# Mutating a nanobody against a bacterial thioredoxin-like protein

The starting design is a 125-residue nanobody modelled against a bacterial thioredoxin-like fold domain-containing protein.

Target: MGRQLLVFVKNDCPRCPAAKALGEKLRREGQMVRQFDVETADGLAEASFYGVMATPTLIVVDEDEEVVASWRGNVPPEDELLARL

Starting nanobody: EVQLVESGGGVVQPGGSLRLSCAASGFIFSDYRLYWYRQAAGIERELIAYISKRGKTFYVDSVKGRFTISRDNSENTMYLQMNSLRAEDTGLYYCARRNGPPGWIYDGDRDELHWGQGTLVTVSS

Numbering is sequential along each chain, and residues are the binder's unless marked as the target's. In CDR2, Y50 and F58 rest against target F49 on a helix, while K53 and R54 pair with target D64 in an acidic loop. R33 of CDR1 bridges target E46 and E65. CDR3 lies against the target's strands and reaches target D42.

All structures and binding effects here come from computation, not measurement. Each step mutates the template, the best design so far.

## 1. S52T/R98E

Predicted binding improves after S52T/R98E, and the variant becomes the template. In CDR2, threonine's extra methyl group turns a glancing contact with target F49 and E65 into packing. In CDR3, E98 has no steady partner, but it removes a positive charge near target R34. Better packing, less repulsion or both could explain the gain.

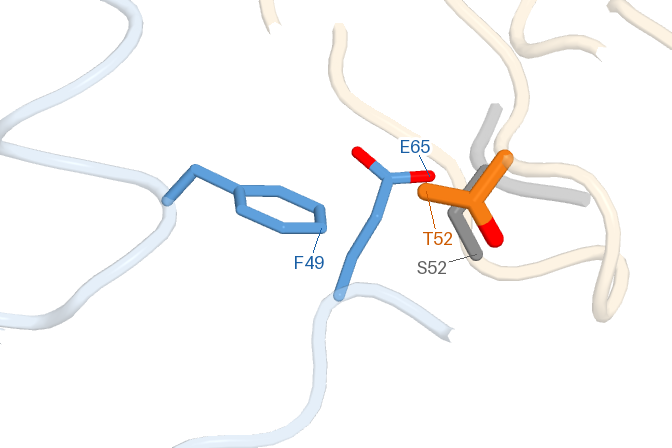
S52T is shown with the old side chain gray, the new one orange, and target F49 and E65 blue. Throughout, dashed lines are the polar contacts of just the one model drawn; a bond that most other predictions lack is treated as absent in the text.

## 2. K56R/W104Y/D107N

K56R/W104Y/D107N is a computed improvement and is carried forward. R56 keeps lysine's packing on target F49 and adds a salt bridge to target E66. In CDR3, Y104 trades contact with target M32 for a hydrogen bond to target R34. N107 gives up a salt bridge to that arginine but keeps its packing. The new polar contacts plausibly outweigh the losses.

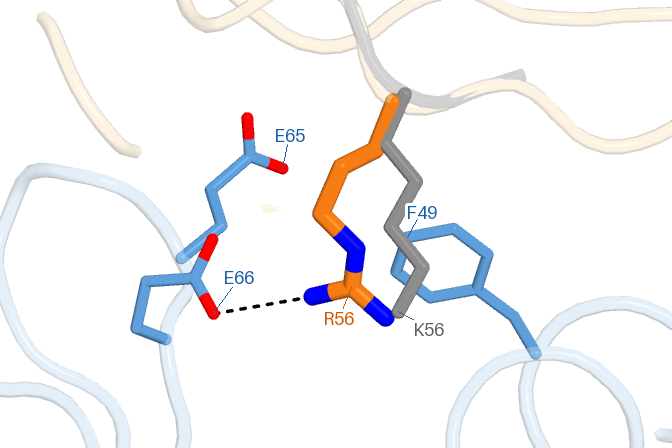
K56R is shown with target F49, E65 and E66.

## 3. E98R/P102R

With E98R/P102R, modelled binding goes down, so the template stays. Restoring R98 creates salt bridges to target E46 and E65, but again puts like charge beside target R34. R102 only grazes target M32, and Y50 stops packing on target E46. Repulsion and lost packing may cost more than the bridges return.

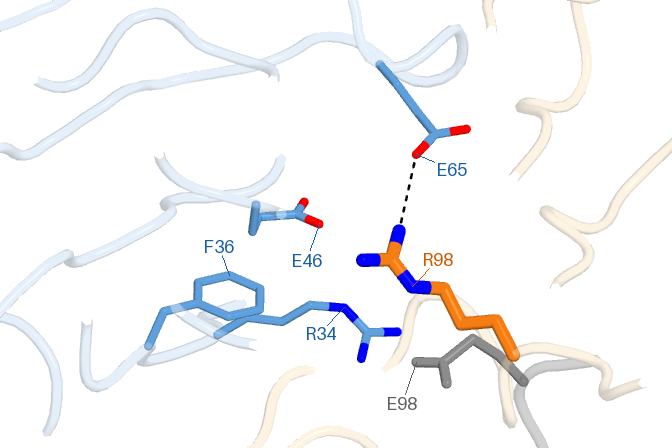
E98R is shown with target R34, F36, E46 and E65.

## 4. G100P/P102R/Y106I

With G100P/P102R/Y106I, the nanobody is predicted to bind less tightly, and the mutations are dropped. CDR3 positions 100 and 102 have no steady target contact before or after. The clearest loss is at Y106, which packs on target D42 and hydrogen-bonds to it. Isoleucine lacks the hydroxyl and merely brushes target R34 and Q35.

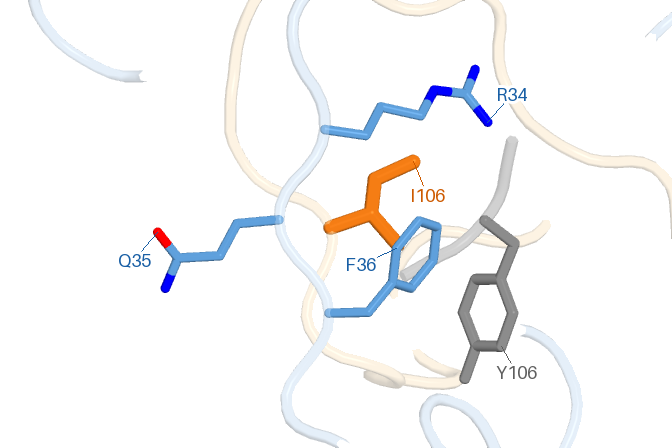
Y106I is shown with target R34, Q35 and F36, the old binder overlaid on the new pose.

## 5. F58G/G100T

Carrying F58G/G100T, the modelled complex appears far less stable than the template, which is retained. The variant cannot be placed reliably, so its contacts are unknown. Glycine removes the CDR2 ring that covers target A45 and F49, a likelier cause than the change at position 100, which has no steady contact to lose.

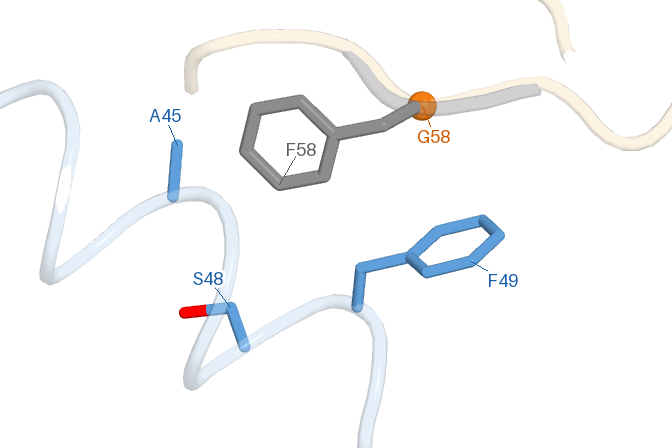
F58G is overlaid on the earlier pose, with target A45, S48 and F49.

## 6. I105S/R110Y

Predicted binding by the I105S/R110Y variant trails the template's by a wide margin, and it is discarded. No dependable pose emerges. In the template, I105 packs against target Q4, L6 and F36, while R110 pairs with target D42. Small, polar serine probably suits that largely nonpolar patch poorly, and tyrosine cannot replace arginine's charge.

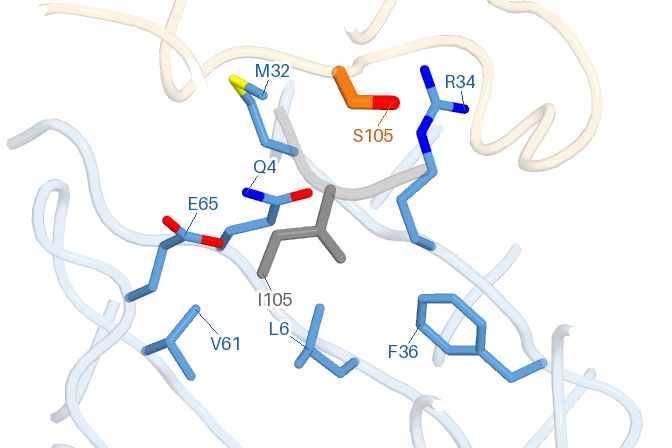
I105S is overlaid on the earlier pose, with target Q4, L6 and F36.

## 7. P101Q/N107R

Expected binding after P101Q/N107R is sharply reduced, leaving the template unchanged. Position 101 still only skims target M32. R107 keeps asparagine's contact with target F36 but loses that with target R34, possibly because the arginines repel. Contacts gained elsewhere, including Y104 against target Q4, do not compensate.

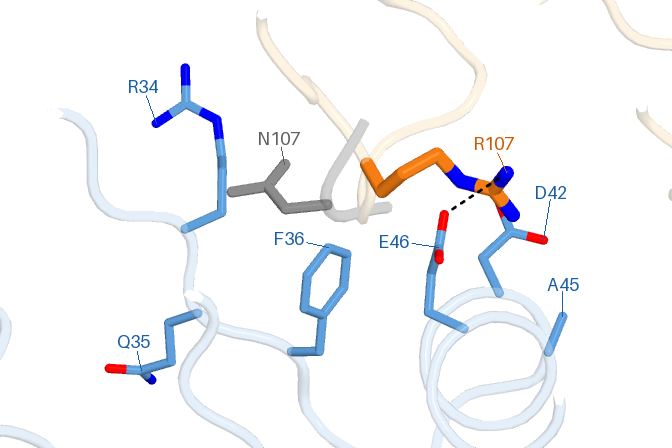
N107R is shown with target R34, F36 and D42.

## 8. R33Y/P101G/G103Y

R33Y/P101G/G103Y is a predicted setback and is not kept. Y33 packs on target R34, F36 and E46 and hydrogen-bonds to the last, but forfeits arginine's salt bridges to target E46 and E65. Y103 exchanges a backbone hydrogen bond to target Q4 for one to target V33, while G101 makes no steady contact. The pose shifts, perhaps reflecting both the lost charge and the added bulk.

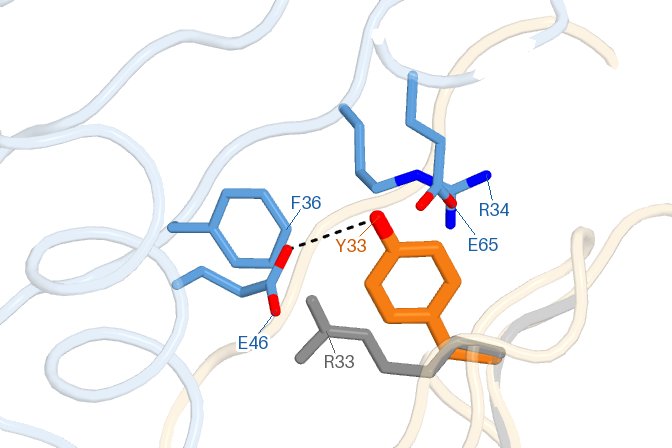
R33Y is shown with target R34, F36, E46 and E65, the old binder overlaid on the new pose.

## 9. Y35V/Y50L

With Y35V/Y50L, computed binding falls steeply, and the template stands. The variant's placement is uncertain. In the template, Y35 of CDR1 hardly reaches target E46, whereas Y50 hydrogen-bonds to it and packs on target F49. Leucine offers neither hydroxyl nor ring, making Y50L the stronger suspect.

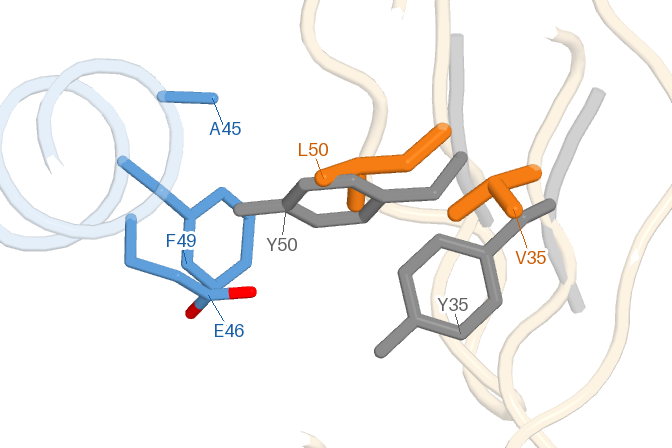
Y50L and Y35V are shown with target A45, E46 and F49.

## 10. K53R/F58I/N107D

With K53R/F58I/N107D, the nanobody is expected to bind far less tightly, so the set is dropped. There is no trustworthy pose to inspect. K53R preserves the charge facing target D64, and N107D restores the starting residue. Suspicion therefore falls on F58I, whose branched side chain may cover target A45 and F49 less well than a flat ring.

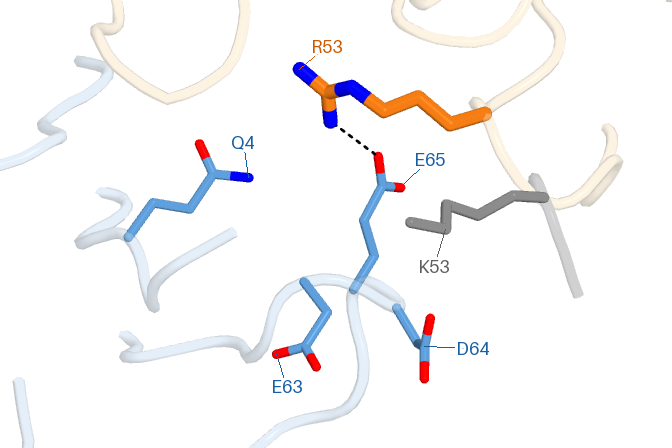
K53R is shown with target Q4, E63, D64 and E65.

## 11. Y50D/Y104M/G108P

Carrying Y50D/Y104M/G108P, the complex is predicted to be much less stable than the template, which stays. No reliable arrangement is found, and each mutation could contribute. Aspartate would put negative charge beside target E46, methionine cannot reproduce Y104's hydrogen bond to target R34, and proline constrains CDR3 near target D42.

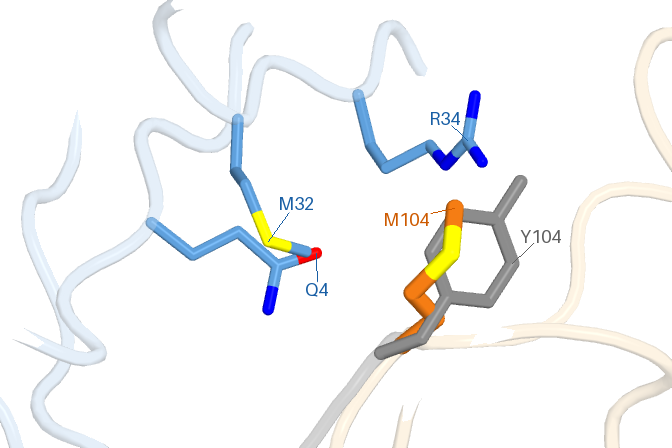
Y104M is overlaid on the earlier pose, with target Q4, M32 and R34.

## 12. Y35R/I105V/R110Y

Modelled binding by the Y35R/I105V/R110Y variant falls far short of the template's, and it is set aside. Its pose is unresolved. As in step 6, R110Y removes the charge paired with target D42. Valine also offers less bulk against target L6 and F36, and the effect of R35 near target E46 is unknown.

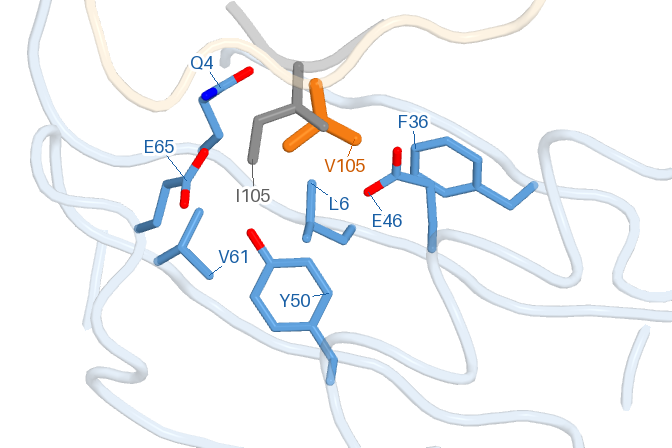
I105V is shown with target Q4, L6 and F36.

## 13. R56N/I105L

Predicted binding after R56N/I105L is greatly reduced, and neither mutation is kept. N56 still lies against target F49, but a hydrogen bond replaces the salt bridge to target E66. L105 loses isoleucine's contacts with target Q4, L6 and F36 and rests on target R34 instead. Since the two are isomers, shape appears to matter at position 105.

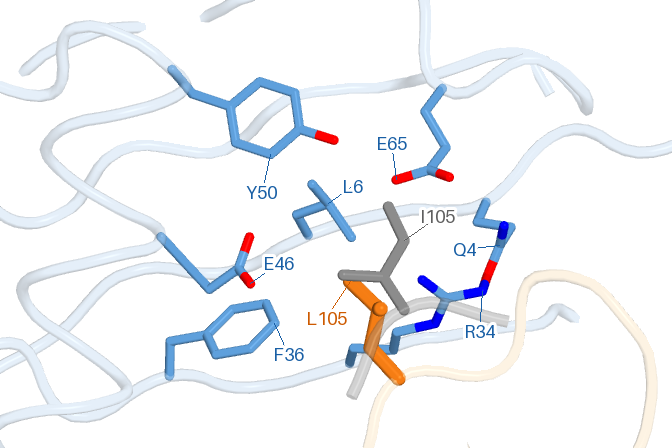
I105L is shown with target Q4, L6, R34 and F36.

## 14. K53R/N107S

K53R/N107S is a predicted improvement and becomes the template. R53 keeps the salt bridge to target D64 and adds packing there, while losing lysine's hydrogen bond to the backbone of target E63. S107, like asparagine, packs on target R34 and F36. Arginine's broad charged group may fit the acidic loop better, but these modest changes do not clearly explain the gain.

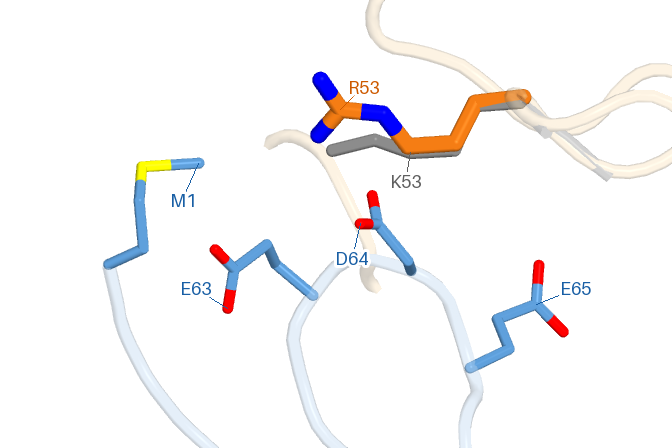
K53R is shown with target M1, E63, D64 and E65.

## 15. R33I/I105Y

With R33I/I105Y, expected binding drops heavily, so the template holds. I33 packs on target R34 but cannot bridge target E46 and E65. Y105 keeps contact with target F36, yet leaves target Q4 and L6 for hydrogen bonds to target Q35 and D42. The nanobody adopts a different pose, consistent with disrupted anchors in CDR1 and CDR3.

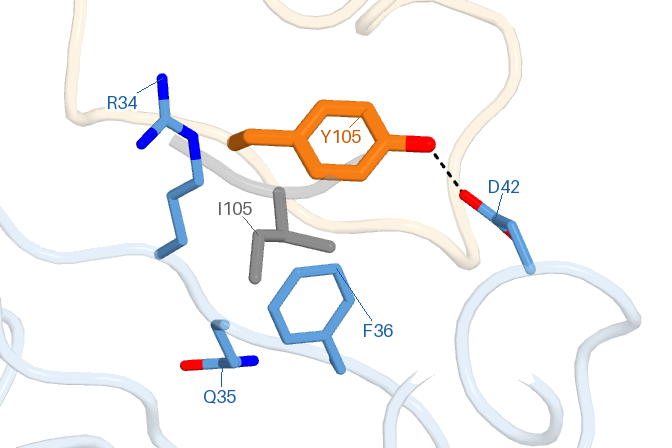
I105Y is shown with target R34, Q35, F36 and D42, the old binder overlaid on the new pose.

## 16. R54K/I105R/Y106A

With R54K/I105R/Y106A, the nanobody is computed to bind much less tightly, and the variant is discarded. K54 touches target D64 without arginine's salt bridge. R105 pairs with target E65 but abandons target L6 and F36, and A106 loses tyrosine's hold on target D42. The new charge pair seems too little to offset these losses.

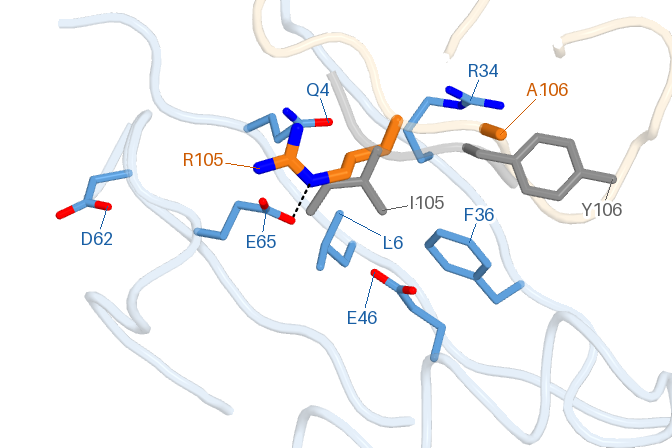
I105R and Y106A are shown with target L6, R34, F36 and E65.

## The final design and the target's preferences

The best design comes from step 14. It carries S52T/K53R/K56R/R98E/W104Y/D107S and is predicted to bind far better than the start, with a confidently modelled interface.

Final nanobody: EVQLVESGGGVVQPGGSLRLSCAASGFIFSDYRLYWYRQAAGIERELIAYITRRGRTFYVDSVKGRFTISRDNSENTMYLQMNSLRAEDTGLYYCARENGPPGYIYSGDRDELHWGQGTLVTVSS

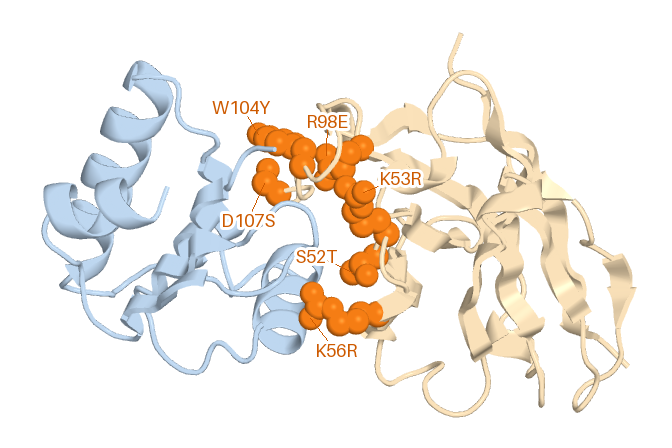
The final complex is shown with the target pale blue, the binder pale orange and side chains that differ from the start as orange spheres.

Because every step combines mutations, preferences at single positions are inferences. The predictions favor arginines facing the target's acidic residues: R33 at target E46 and E65, R53 and R54 at target D64, R56 at target E66, and R110 at target D42. Around target F49 they favor the aromatic rings of Y50 and F58, with compact T52 alongside.

In CDR3, they favor isoleucine at 105 against target L6 and F36, tyrosines at 104 and 106 that hydrogen-bond to target R34 and D42, and a small polar residue at 107. Target R34 presents a positive charge, which E112 complements.

The predictions disfavor arginine at 98 or 107 near target R34, loss of the rings at 50, 58 or 106, and loss of charge at 33, 56 or 110. Replacing I105 also looks best avoided: every variant that does so, even with valine or leucine, is predicted to bind far more weakly.